Interviewer: The target is chorismate mutase I from Lentilactobacillus.

Target sequence: MTELEQLRTQIDLVDHQLSDLLNQRFLLTELVAAVKEETGEPVLDTNRELKVINKATNAIDNPVMVNAIADIFQVIMDKSKQQQRNLLHQAEVSK

Starting binder: GRAERARRVARNKRHGTNLINAFAKDLPAGDRAEVQRRLDEIIRELNRADRAGRPLPEVLRNYRISVLELLEVVQPLRAEAARRRAREAQ

This is the structural model for those sequences.
């Protein structure tokens, strides 16, 4: 096995872990939609989003990496917001 | 209607099951079995409340609370399992 092949194997293991964690996160944020339906709270919470990014990057010293991780979390949150809007729209149409 | 209620109950039951299973998948067998037992109890209570005709918002809220309480039990078990694996790898 080449050095490149060994590195790709390690990356694949990391990617599997990332996929599992993202699945867990999306399952949790789907529950957030159910709570928001009950309370009437809006999908967008800019203060919460800033806190998420700060927590995700807090321990990272490399500013290039901080920017990359922040951008990735913004995409993750955008997808969660889209999921929540879709679920809330479906609940209203089903009434 | 009754069909919409049944659909919402089934969807929420499936979602809570998927959530707990996703978080519990790497637990040791004994812990996994105990988590499954508690999840089964939560589902039985959901089914009882639904069959009793209780208001659907109350039924679903109580289910969500119970699932989240179970998740709080699962998380320390995940942390302990991860620590054990790290020690064994050294």
């Amino acid at each position: 096995m080449t050095e490149l092949e060994q590195l790709r194997t390690q990356i694949d293991l990391v990617d599997h872990q990332l996929s599992d964690l993202l699945n867990q996160r999306f399952l949790l944020t789907e529950l957030v939609a159910a709570v928001k339906e009950e309370t009437g709270e809006p999908v967008l919470d800019t203060n919460r989003e800033l806190k998420v990014i700060n927590k995700a990057t807090n321990a990272i010293d490399n500013p290039v990496m901080v920017n990359a991780i922040a951008d990735i979390f913004q995409v993750i949150m955008d997808k969660s917001k889209q999921q929540q809007r879709n679920l809330l729209h479906q609940a209203e149409v089903s009434k | 209607g009754r069909a919409e209620r049944a659909r919402r109950v089934a969807r929420n039951k499936r979602h809570g099951t998927n959530l707990i299973n996703a978080f519990a998948k790497d637990l040791p067998a004994g812990d996994r079995a105990e988590v499954q037992r508690r999840l089964d109890e939560i589902i039985r209570e959901l089914n009882r409340a639904d069959r009793a005709g209780r208001p659907l918002p109350e039924v679903l809220r109580n289910y969500r609370i119970s699932v989240l309480e179970l998740l709080e039990v699962v998380q320390p078990l995940r942390a302990e399992a991860a620590r054990r694996r790290a020690r064994e790898a050294q």

Designer: All the structures and effects on binding here are computed predictions, not laboratory measurements.

Interviewer: What happens in the first trial, with R11N and L19V in the binder's first helix and R61Y in its third?

Designer: The variant comes out level in the prediction, so the starting binder remains the working design. N11 only grazes the target. The smaller V19 keeps the target's L27 and L28 but loses L31, and uncharged Y61 gives up the salt bridge to the target's E38. The salt bridge to the target's E37 passes from binder R8 to R7.

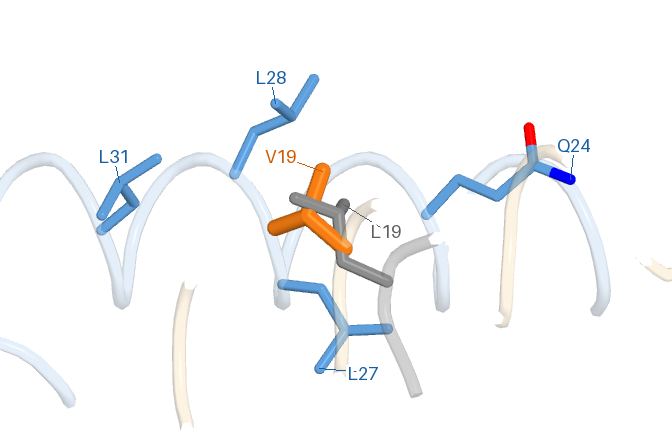
L19V beside target Q24, L27, L28 and L31, with the old side chain gray, the new one orange and target residues blue. Only one of the repeated predictions is pictured each time, with dashes for its possible hydrogen bonds; the text goes by what most predictions agree on, which may be fewer bonds.

Interviewer: What about H15L in the first helix, with G30E and E45R in the second?

Designer: This set outperforms the start in silico and becomes the working design. L15 loses the histidine's hydrogen bond to the backbone of target L27 but still lies against E30 and L31, a plausible home for a nonpolar side chain. Binder positions 30 and 45 make no lasting contact before or after. Binder R7 now reaches target S94, and R11 takes over the E37 salt bridge. No single substitution can be credited.

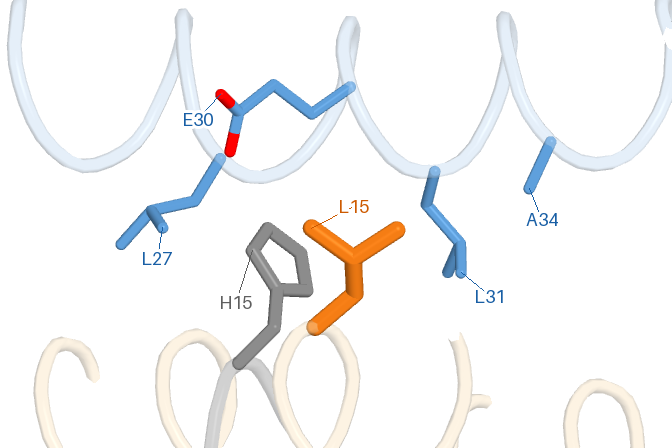
H15L with target L27, E30, L31 and A34.

Interviewer: And A82E in the third helix?

Designer: The prediction is about the same, and the substitution is dropped. Neither side chain holds a contact with the target.

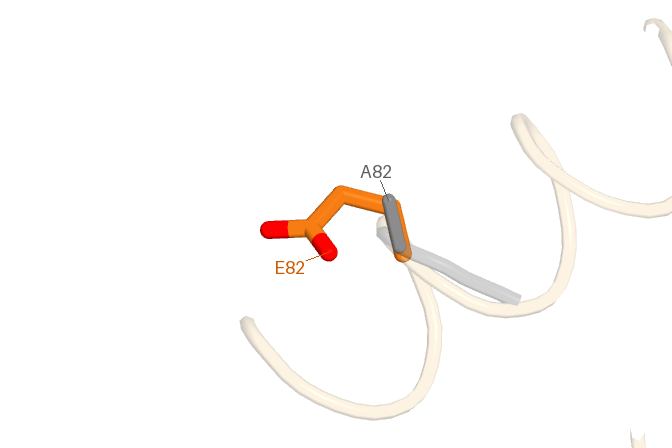
A82E, with no target residue near enough to draw.

Interviewer: How does A22S in the first helix fare?

Designer: It ties in silico and is left out. The alanine brushes the target's N23, Q24 and L27. With serine there is a backbone hydrogen bond to Q24, but the starting alanine made that too, so it needs no hydroxyl.

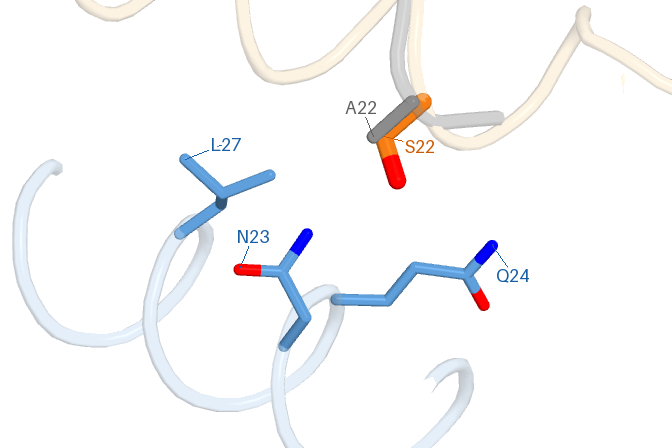
A22S with target N23, Q24 and L27.

Interviewer: Take D26Y, in the loop after the first helix, with P57L in the third helix.

Designer: The pair comes out even in the prediction and is not adopted. Binder D26 sits near the target's D20, like charge against like, whereas tyrosine rests on H16 and D20 and hydrogen-bonds to both. L57 leans on the target's E38, which proline hardly reaches. The added contacts bring no clear gain.

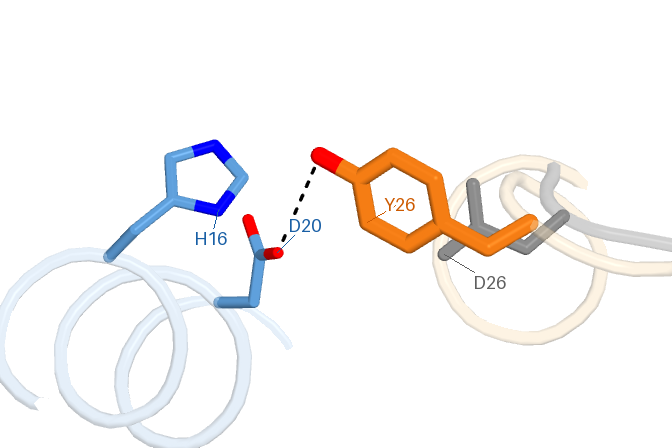
D26Y with target H16 and D20.

Interviewer: And those two together with L19V?

Designer: That combination comes out ahead in the prediction, and all three enter the working design. Y26 hydrogen-bonds to target D20, L57 meets E38, and V19 covers L27 and L28 as leucine did. Binder N18 settles against L27, while K25 loses its salt bridge to D20. Only L19V separates this from the previous trial, so valine helps in this setting, perhaps by letting the helix sit more snugly. It brought no net gain with its partners in the first trial.

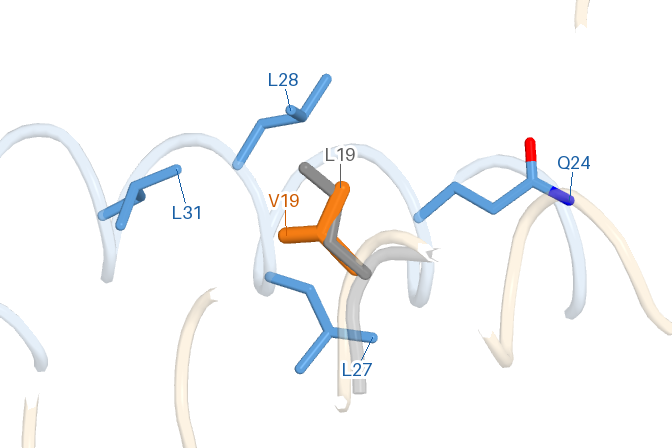
L19V with target Q24, L27, L28 and L31.

Interviewer: What do F23Y in the first helix and L60M in the third do?

Designer: They underperform in silico by a wide margin and are discarded. Binder F23 lies across the target's Q24 and L28, while Y23 keeps only Q24. M60 touches E38 just as leucine does. A hydroxyl may be unwelcome beside a nonpolar patch, but the trial cannot separate the two substitutions.

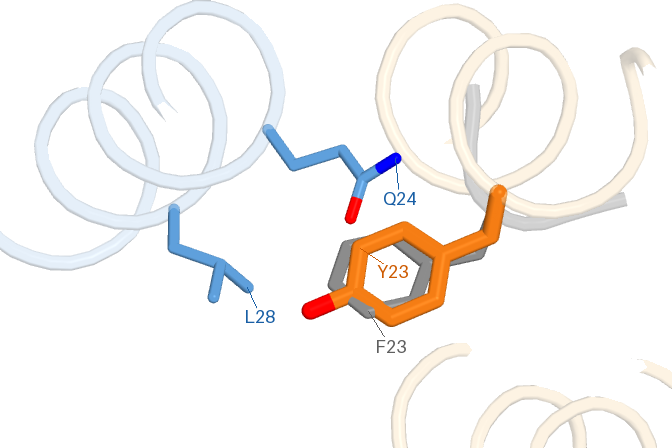
F23Y with target Q24 and L28.

Interviewer: How about R8T, R11K and N18F, all in the first helix?

Designer: The variant falls far behind in the prediction and is rejected. In the working design, both arginines form salt bridges with the target's E37, R11 also touches L87, and N18 rests on L27. The variant has no reliable placement on the target, so its contacts cannot be read. Lost charge pairing or crowding by phenylalanine could contribute.

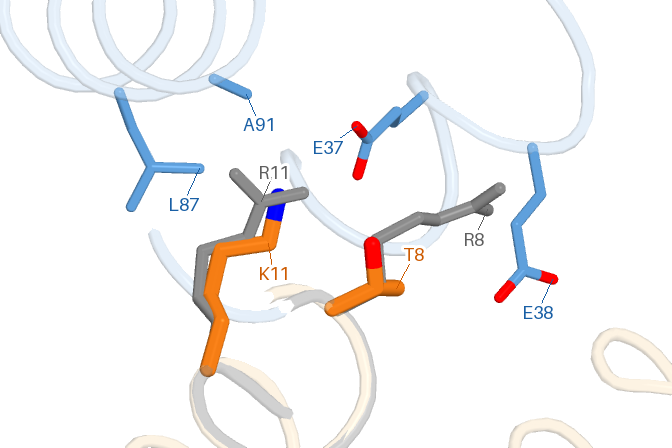
R11K and R8T laid onto the earlier design's pose, with target E37, E38, L87 and A91.

Interviewer: And E4H with A22G, in the same helix?

Designer: These also underperform heavily in silico and are not kept. Binder E4 lies against the target's K95, and A22 skims N23, Q24 and L27. The variant's position on the target is uncertain. Glycine may loosen the helix, and histidine removes a negative charge beside a lysine, but either explanation is a guess.

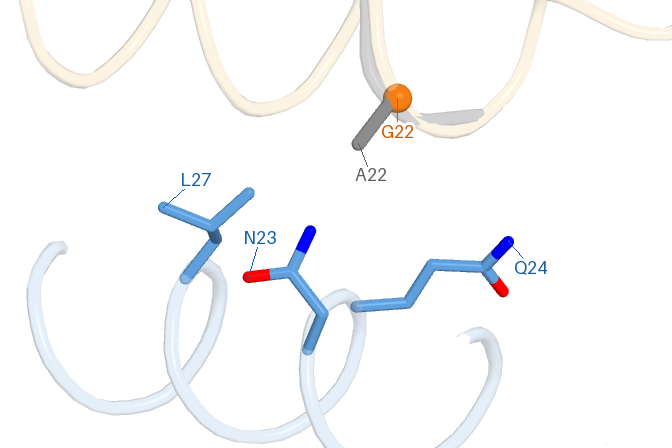
A22G laid onto the earlier design's pose, with target N23, Q24 and L27.

Interviewer: What does L71Q do alone, in the third helix?

Designer: It comes out far behind in the prediction, so leucine stays. Binder L71 makes only glancing contact with the target's L28, yet with glutamine no dependable complex emerges. So light a contact hardly explains the loss. The leucine may support the binder's own hydrophobic packing, which a polar amide would disturb.

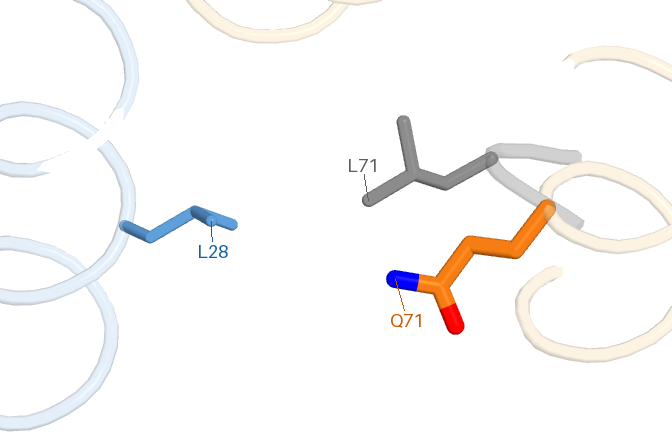
L71Q laid onto the earlier design's pose, with target L28.

Interviewer: Suppose L71A is paired with F23Y.

Designer: That underperforms severely in silico and is dropped. Y23 keeps both target Q24 and L28 this time, while the short A71 loses touch with the target. Binder R78 gains a salt bridge to D20 as Y26 loses its hydrogen bond there. The result fits a need for nonpolar bulk at 71, though the tyrosine could share the blame.

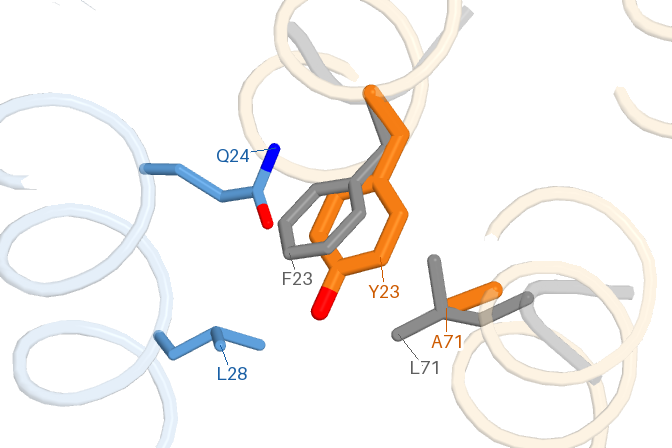
F23Y and L71A with target Q24 and L28.

Interviewer: What about D40E in the second helix?

Designer: It makes no real difference in silico, and D40 stays. The charge is unchanged, and neither residue engages the target.

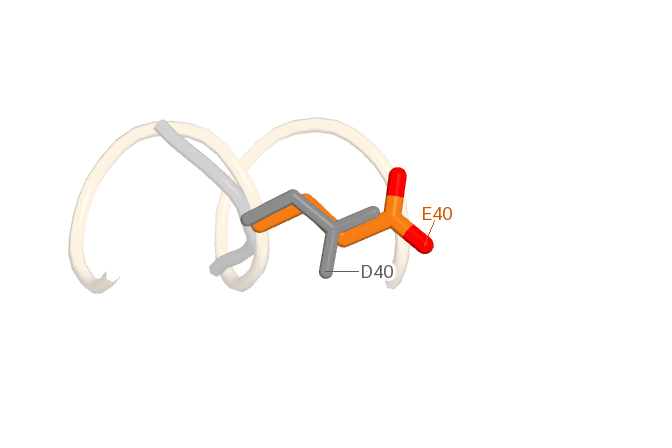
D40E, with no target residue near enough to draw.

Interviewer: And R7A in the first helix, with the loop reversion Y26D?

Designer: The prediction is a draw, so the working design stands. A7 gives up the arginine's packing on target S94 and its hydrogen bond to that backbone. D26 puts a like charge near target D20 again, but binder K25 regains its salt bridge there, which may compensate. Neither R7 nor Y26 looks indispensable.

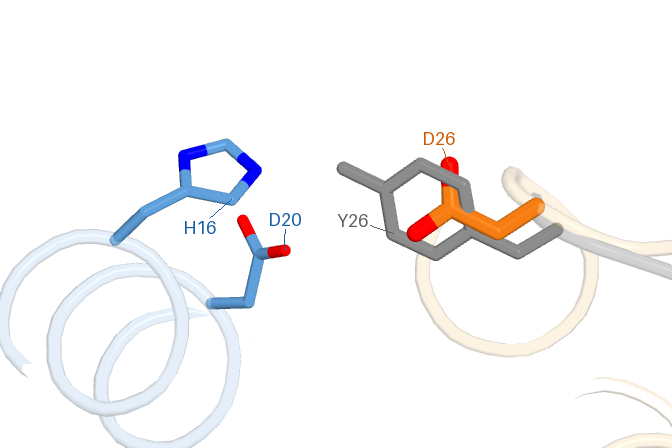
Y26D with target H16 and D20.

Interviewer: How do A22Q in the first helix and L60K in the third compare?

Designer: They come out a long way behind in the prediction and are set aside. Q22 presses on the target's N23, Q24 and L27, which alanine only skims, and hydrogen-bonds to N23. K60 adds a salt bridge to target E38. These contacts look favorable and do not explain the loss, though glutamine might be too bulky here.

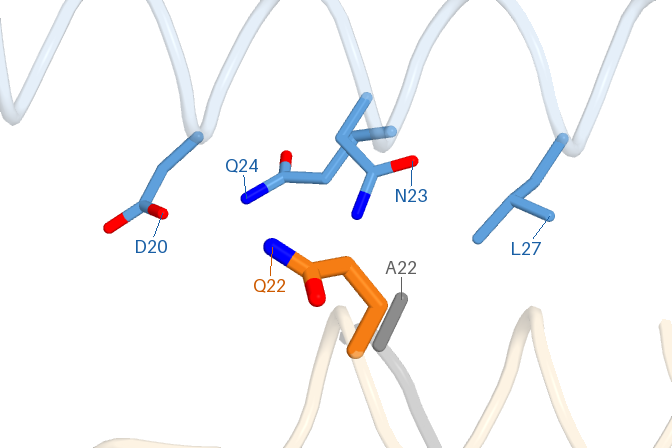
A22Q with target D20, N23, Q24 and L27.

Interviewer: What of R7D with R8L, in the first helix?

Designer: The pair underperforms in silico, and both arginines stay. D7 loses the hold on target S94, and L8 cannot form the salt bridge to E37. Since losing R7 was tolerated earlier, suspicion falls on the missing R8 or on the new negative charge near an acidic part of the target.

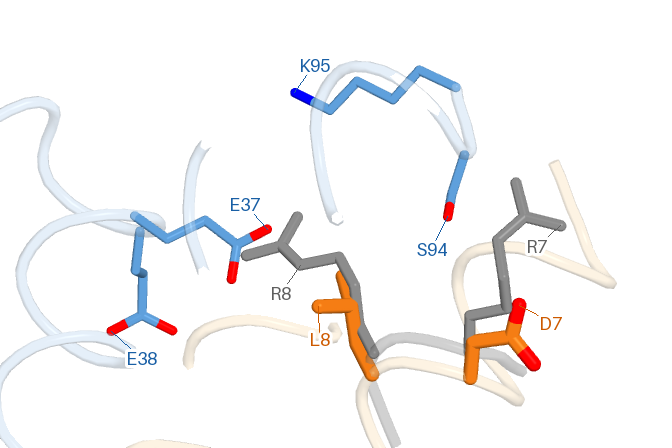
R7D and R8L with target E37, E38, S94 and K95.

Interviewer: And L60T with P76A, both in the third helix?

Designer: These outperform the working design in silico and are carried forward. Where leucine merely rests against target E38, threonine offers its carboxylate a hydrogen bond, although binder R78 loses one to Q24. Position 76 is off the interface, but replacing proline may steady the helix. Either substitution could supply the gain.

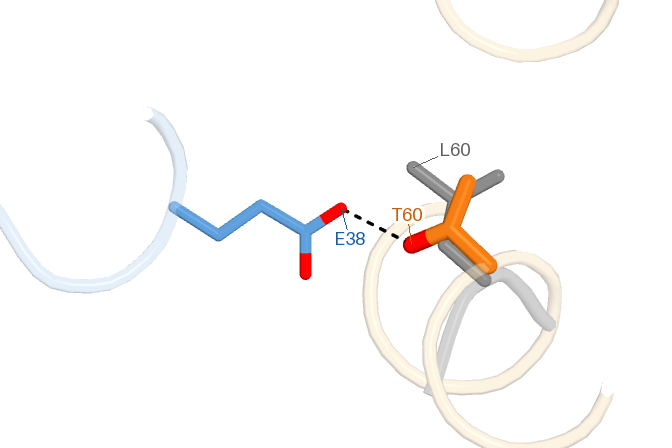
L60T with target E38.

Interviewer: What does L56V do, in that same helix?

Designer: It comes out ahead in the prediction and joins the working design. Neither leucine nor valine has a lasting target contact, so any benefit is presumably indirect.

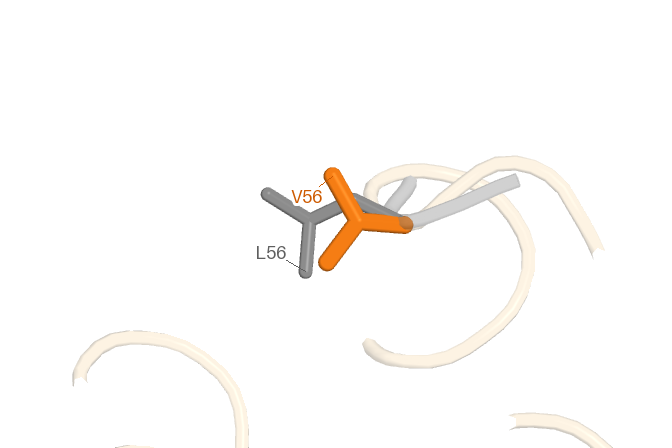
L56V, with no target residue near enough to draw.

Interviewer: Which design is best overall?

Designer: The one carrying H15L, L19V, D26Y, G30E, E45R, L56V, P57L, L60T and P76A. It far outperforms the start in silico, with a confidently predicted interface.

Final sequence: GRAERARRVARNKRLGTNVINAFAKYLPAEDRAEVQRRLDEIIRRLNRADRAGRPVLEVTRNYRISVLELLEVVQALRAEAARRRAREAQ

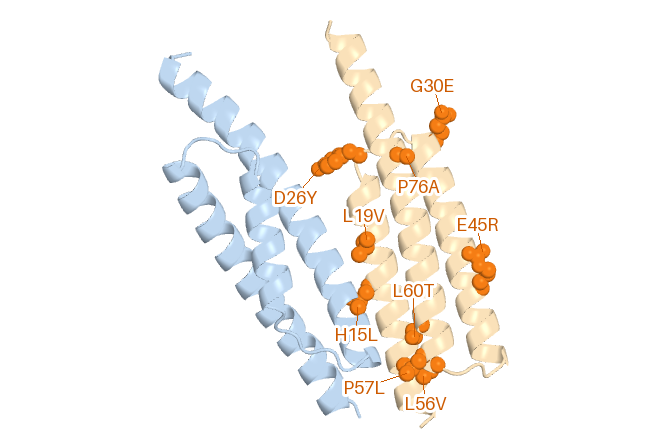
The whole final complex, with the target pale blue, the binder pale orange and side chains that differ from the start as orange spheres.

Interviewer: What does this target want from a binder?

Designer: The predictions favor nonpolar side chains over the target's L27, L28 and L31, supplied by binder L15, V19 and F23, with N18 alongside and a leucine kept at 71. They favor positive or hydrogen-bonding partners for the acidic residues: binder R8 and R11 for target E37, and R64 and T60 for E38, with L57 packed beside it. Binder R78 hydrogen-bonds to target Q24 again in the final design, and E4 lies against K95. The contacts of binder R7 with S94 and Y26 with D20 appear more negotiable.

The clearest thing to avoid is a polar residue like glutamine at binder position 71. Evidence from combined substitutions also cautions against tyrosine at 23, removing R8, and departing from a small alanine or serine at 22. An extra hydrogen bond or salt bridge does not by itself promise better predicted binding.